Student: The target is a family 113 glycoside hydrolase from Streptomyces, possibly one domain of it: MDVIGIDAYWPLSEAPTRDTARLRRAWQPIRQELAAFARAQDRRVLFTEAGYVSQRGATTAPYSWTVSREPAPDEQAAAYRALLDSFTGRDWWAGVCWWMWDDWPDSGETPARLAYTPHGKPAEAVLREKWGAAQGTR

The starting binder is a nanobody: EVQLVESGGGLVQAGGSLGLSCSASGLTSISHQMGWYRQAPGKQREFVARIFLQTNTQYADTVKGRFTISRDNAKNTVYLQMNSLKPEDTAVYYCSSRRGPRRDYWGQGTLVTVSS

The two are predicted to dock like this:
């Protein structure tokens, strides 16, 4: 299978939000560009990385490890859902590899409740809903 | 290891044009975002331009209308076409690739000197 890998950390908002519909709307122009890109290359697109910290503001700067010190697992979950709603089922989209499920070697500045892992947070339930229990998460 | 290498810098007269390129190696995927920054002597590094996948671009106000960023994702290369250059554009120009958490990559820089 010939795929193009993209590290998919596009900002989706200018302010913190857990409004999944707003996040899906932000994906629309990005998705349109990606569809055109996949068509022009005659290849599918794999999000080789994507992720959101469980911090308030994660949707404004998904590439940032330290957006805020305010827990926001619902913002993380909304971002997970918006991404999966926007891309699942499109024949040119090969999937996503979430950053990151496993423990991060962090000396205490970013505790797990503020980290990228969706484990034990509402985002984990989103993953199970979208892909079913038999498939698990990455 | 990921490496970004800028090229195309040099000396040019005011009003002239120069094209910069930046080649990325050691990558297995493309970045959602690549960009150009610059640093003049004695000043802080400043944003110049960024490009998301292919068509979504952003520019600093000081370069809008004069500079154009583009990229070739098949070659992992980003370009900066600089027209109508001014002495104030003199700086070391740095290519950047923001790939994800703790993985911001920078080139070594290429010097652009614009003489009056």
């Amino acid at each position: 299978m010939d795929v193009i890998g993209i590290d998919a950390y596009w900002p989706l908002s200018e302010a913190p939000t857990r409004d999944t519909a707003r996040l899906r709307r932000a994906w629309q122009p990005i998705r349109q560009e990606l569809a055109a890109f996949a068509r022009a290359q005659d290849r599918r697109v794999l999000f080789t990385e994507a992720g959101y910290v469980s911090q308030r503001g994660a949707t404004t700067a998904p590439y940032s490890w330290t957006v805020s010190r305010e827990p926001a697992p619902d913002e993380q979950a909304a971002a997970y859902r918006a991404l999966l709603d926007s891309f699942t089922g499109r024949d040119w989209w090969a999937g996503v590899c979430w950053w990151m499920w496993d423990d991060w070697p962090d000396s205490g500045e970013t505790p797990a409740r503020l980290a990228y892992t969706p484990h034990g947070k509402p985002a984990e339930a989103v993953l199970r809903e979208k892909w079913g229990a038999a498939q698990g998460t990455r | 290891e990921v490496q970004l290498v800028e090229s195309g810098g040099g000396l040019v007269q005011a009003g002239g044009s120069l094209g910069l390129s930046c080649s990325a190696s050691g990558l297995t995927s493309i970045s959602h975002q690549m960009g150009w920054y610059r640093q003049a002597p004695g000043k802080q590094r400043e944003f110049v331009a960024r490009i998301f996948l292919q068509t979504n671009t952003q520019y600093a106000d000081t370069v809008k209308g004069r500079f154009t960023i583009s990229r070739d994702n098949a070659k992992n290369t980003v370009y900066l076409q600089m027209n109508s250059l001014k002495p104030e554009d003199t700086a070391v120009y740095y290519c950047s690739s923001r790939r994800g958490p703790r993985r911001d990559y920078w080139g070594q820089g290429t010097l652009v000197t614009v003489s009056s």

Where do they meet?

Tutor: The target offers strand residues Ile4 to Asp7, a helix bearing Ile30, Glu33, Leu34 and Phe37, and loops rich in aromatics. Broadly, the binder's CDR1 lies along the strand, CDR2 meets the helix and Trp10, and CDR3 reaches the loops. Numbering is sequential, not an antibody scheme. All structures and binding outcomes here are computed, not measured.

Student: What does Leu53→Pro do in the binder's CDR2?

Tutor: The prediction is essentially unchanged, so leucine stays. It packs against the target's Glu33, Leu34 and Phe37. Proline instead meets Ile6 and hydrogen-bonds to Trp10 through its backbone. The binder shifts, trading its Ser29 strand contacts for Ser31 bonds, apparently an even exchange.

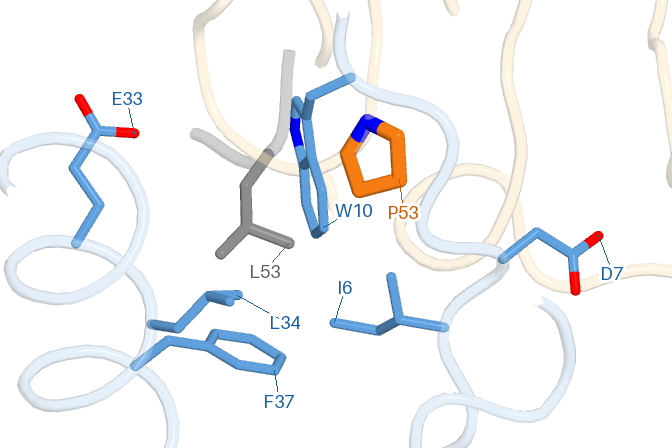
Leu53→Pro near target Ile6, Trp10 and Phe37, with the old side chain gray, the new orange and target residues blue. Throughout, dashed lines are the polar contacts of just the one model drawn; the text follows the consensus of the predictions, so the two can differ.

Student: And Arg102→Leu in CDR3?

Tutor: The calculation is indifferent, and arginine stays. Packing moves from the target's Trp65 to Trp99, suggesting that either side chain can find an aromatic partner.

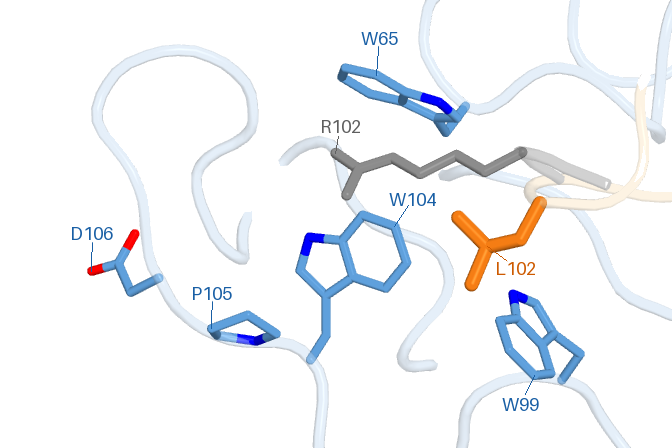
Arg102→Leu near target Trp65 and Trp99.

Student: What about Gly100→Asp in the same loop?

Tutor: That is a predicted loss. Glycine grazes the target's Tyr9 and Tyr63, while aspartate grazes Glu49 and Tyr63. The binder's Arg103 loses its salt bridge to Glu49, perhaps because the loop adjusts to an added side chain and a nearby like charge.

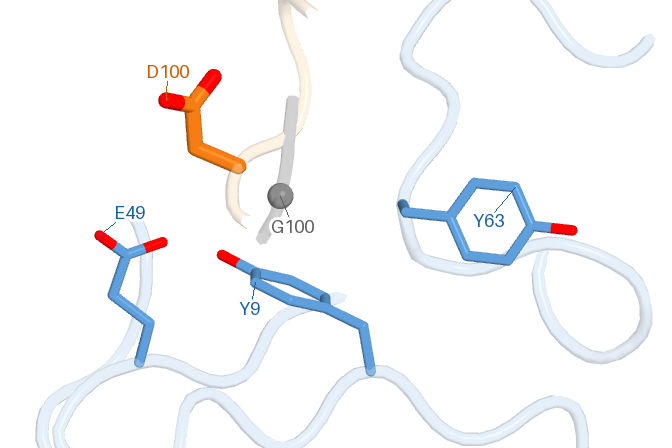
Gly100→Asp near target Tyr9, Glu49 and Tyr63.

Student: How does Leu53→Arg fare?

Tutor: It comes out about level, leaving the starting sequence as the working design. Arginine packs on the target's Trp10 and Ile30 and forms a salt bridge with Glu33. But leucine's packing goes, and the binder shifts and loses some strand contacts, which may cancel any benefit.

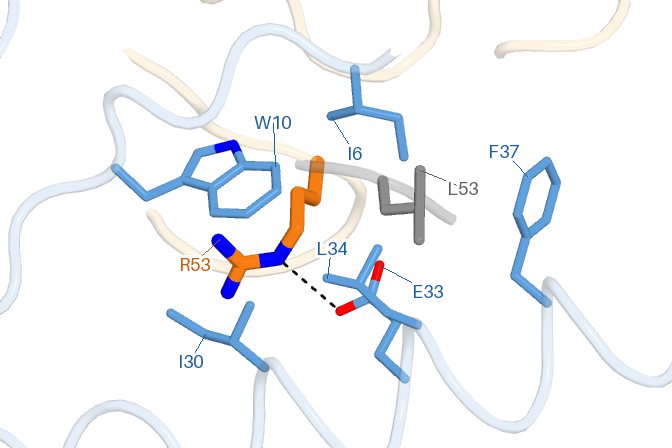
Leu53→Arg near target Trp10, Ile30 and Glu33.

Student: Suppose Thr28→Asp in CDR1 accompanies Leu53→Pro?

Tutor: The pair gives a predicted gain and becomes the working design. Proline again meets the target's Ile6 and Trp10, and the binder's Ser31 bonds to Gly5 and Asp7. Proline alone was neutral, so Asp28 seems to matter, at least in this pairing. Yet neither residue at 28 touches the target steadily, so the contacts leave the gain unexplained.

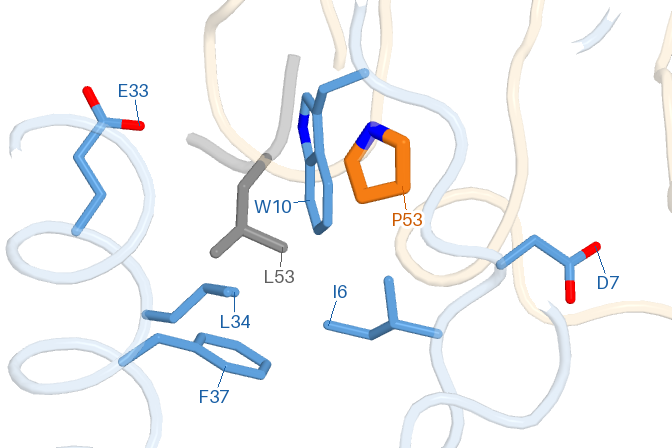
Leu53→Pro near target Ile6, Asp7 and Trp10.

Student: What happens with Phe52→Leu in CDR2?

Tutor: The calculation strongly disfavors it. Phenylalanine packs against the target's Tyr9, Trp10, Pro11 and Tyr63, whereas the mutant cannot be placed reliably. Leucine is also hydrophobic, but probably lacks the broad, flat face these rings need.

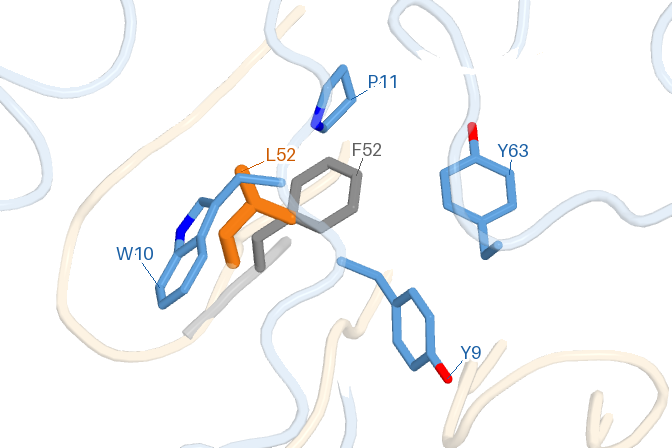
Phe52→Leu near target Tyr9, Trp10, Pro11 and Tyr63.

Student: And Asn56→Tyr, further along CDR2?

Tutor: This is favored and joins the working design. Asparagine packs only on the target's Trp10, while tyrosine also reaches Pro11 and Ile30, plausibly covering more nonpolar surface. The binder also gains hydrogen bonds from Gln54 to Glu33 and from Arg98 to Tyr63.

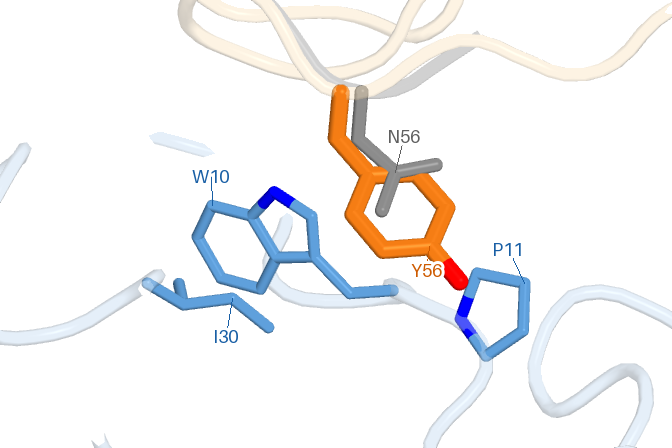
Asn56→Tyr near target Trp10, Pro11 and Ile30.

Student: What of Gln58→Phe in CDR2 with Pro101→Leu in CDR3?

Tutor: Together they bring a large predicted loss. Gln58 brushes the target's Pro11 and Tyr63, and phenylalanine finds no steady partner. Leu101 keeps proline's contacts with Tyr9, Trp99 and Tyr116 and exchanges Trp65 for Tyr63 and Trp104, but CDR2 loses contacts with Glu33 and Pro11. Neither replacement can be singled out.

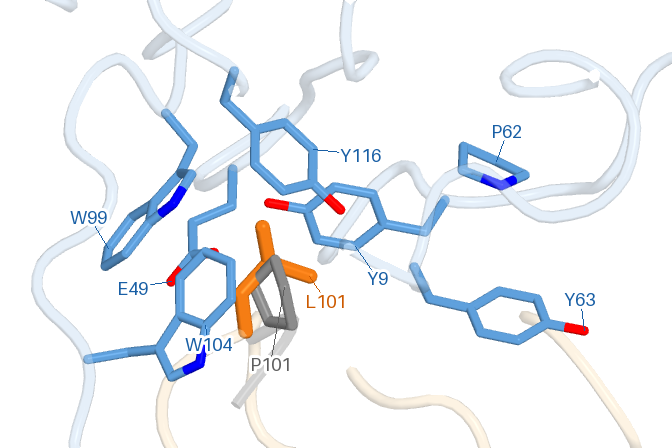
Pro101→Leu near target Tyr9, Tyr63, Trp99, Trp104 and Tyr116.

Student: How about Thr55→His in CDR2?

Tutor: The calculation disfavors it. Threonine packs on the target's Glu33 and hydrogen-bonds to it through both side chain and backbone. Histidine hardly reaches Glu33, and the binder's Gln54 loses its bond there too. The bulkier ring may fit this turn poorly.

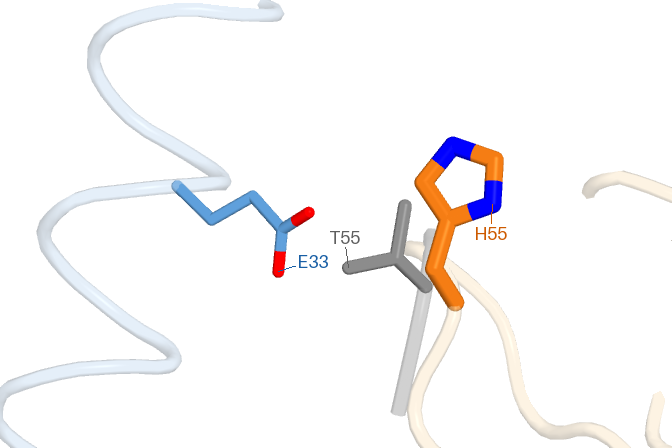
Thr55→His near target Glu33.

Student: And Gly100→Ser?

Tutor: A predicted loss results. Glycine skims the target's Asp7, Tyr9 and Glu49. Serine packs on Trp99, but the binder's Gln54 loses its Glu33 bond. Since both aspartate and neutral serine fare worse, the loop may need glycine's smallness or backbone freedom.

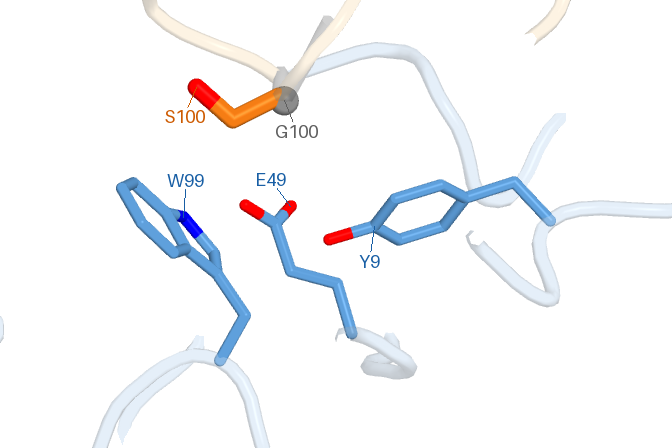
Gly100→Ser near target Tyr9, Glu49 and Trp99.

Student: What does Pro53→Glu do?

Tutor: It is heavily disfavored. Proline holds contacts with the target's Ile6 and Trp10, while glutamate yields no dependable placement. An acid may sit badly between nonpolar residues and the target's Glu33, though that is only an inference.

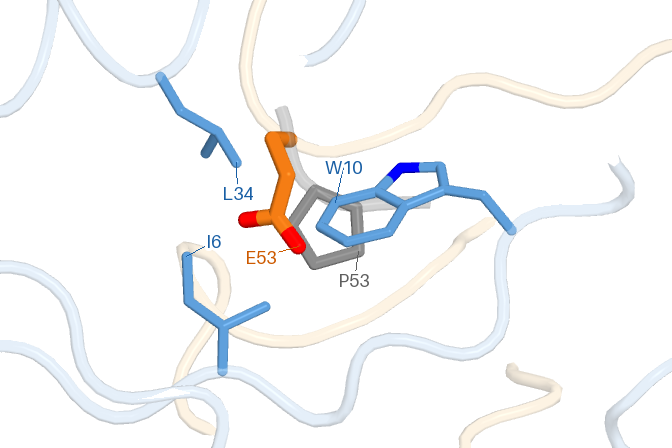
Pro53→Glu near target Ile6, Trp10 and Leu34.

Student: And Phe52→Leu combined with Pro53→Glu?

Tutor: The predicted loss is large, again with no trustworthy arrangement. Both residues that met the target's Trp10 from these positions are gone, and neither replacement rescues the other.

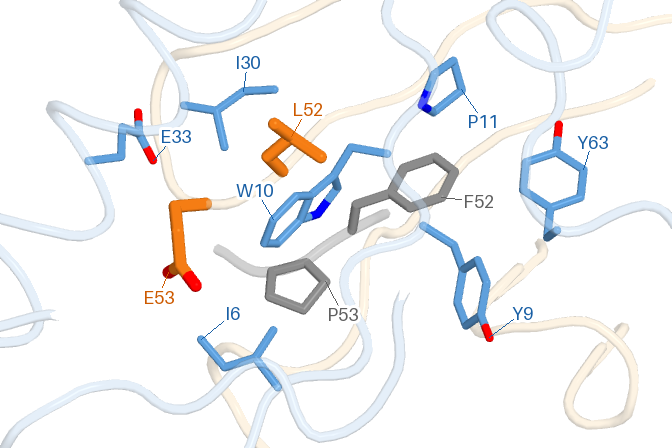
Phe52→Leu and Pro53→Glu near target Ile6, Tyr9, Trp10 and Tyr63.

Student: What about Pro53→Ser?

Tutor: That brings a steep predicted loss. Serine gives up the target's Ile6 and Trp10 and only brushes Glu33. The binder shifts, regaining its Ser29 strand contacts but losing the Ser31 bonds. Leucine, proline and arginine, comparable in the starting design, all supply nonpolar packing that serine probably cannot.

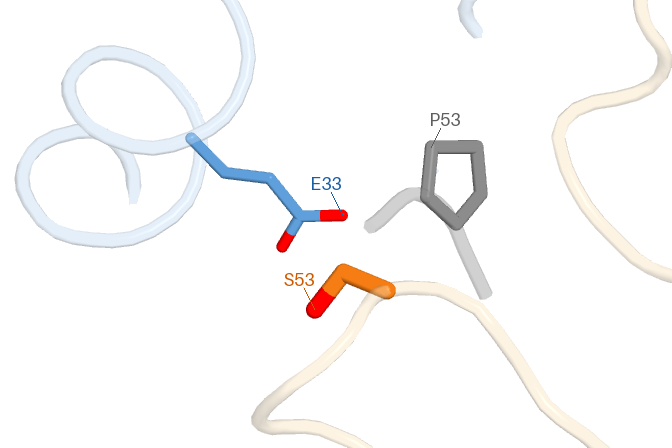
Pro53→Ser near target Glu33, with the old binder laid onto the new pose.

Student: How does Gln54→Val in CDR2 turn out?

Tutor: It earns a predicted gain and enters the working design. Glutamine contacts the target's Glu33 and Phe37, whereas valine packs on Leu34 and Phe37, likely a better match for this hydrophobic helix face. The binder's Thr55 trades its Glu33 hydrogen bonds for a backbone bond to Trp10 and packing on the target's Ile30, so those Glu33 bonds appear dispensable.

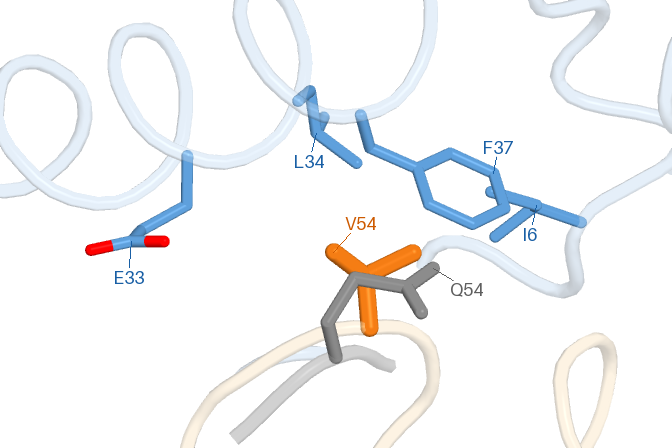
Gln54→Val near target Glu33, Leu34 and Phe37.

Student: And Pro101→Gln?

Tutor: There is no clear predicted change, so proline remains. Glutamine keeps the packing on the target's Tyr9, Trp99 and Tyr116, and adds hydrogen bonds with Glu49, Tyr63, Trp65 and Tyr116. The cost of shedding water and losing proline's rigidity may offset them.

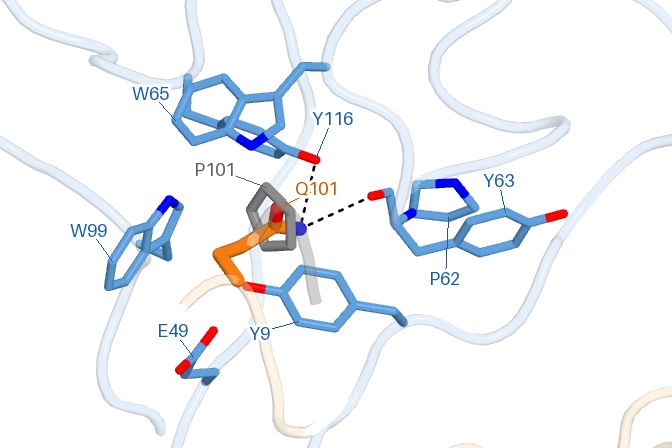
Pro101→Gln near target Tyr9, Glu49, Tyr63, Trp65, Trp99 and Tyr116.

Student: Which design is best overall?

Tutor: The one carrying Thr28→Asp, Leu53→Pro, Gln54→Val and Asn56→Tyr, strongly favored over the start and with a confidently predicted interface: EVQLVESGGGLVQAGGSLGLSCSASGLDSISHQMGWYRQAPGKQREFVARIFPVTYTQYADTVKGRFTISRDNAKNTVYLQMNSLKPEDTAVYYCSSRRGPRRDYWGQGTLVTVSS

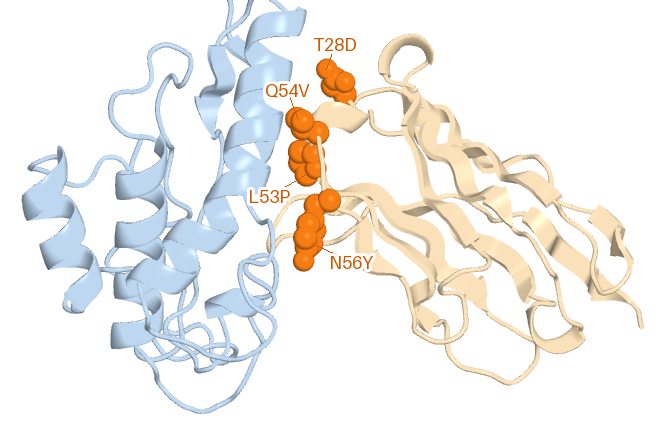
The final complex, with the target pale blue, the binder pale orange and the changed side chains as orange spheres.

Student: So what does this target want from a binder?

Tutor: The predictions favor a CDR2 that packs closely around the target's Trp10 and helix. That means aromatic rings at binder positions 52 and 56, proline at 53 alongside Asp28, a compact hydrophobic residue at 54, and threonine at 55. In CDR1, Ser31 and His32 hydrogen-bond to the target's strand. In CDR3, glycine is preferred at 100, while proline or glutamine at 101 sits among the target's aromatics.

The calculation argues against leucine at 52, glutamate or serine at 53, histidine at 55, aspartate or serine at 100, and Phe58 paired with Leu101. Extra hydrogen bonds or a new salt bridge need not bring a predicted gain.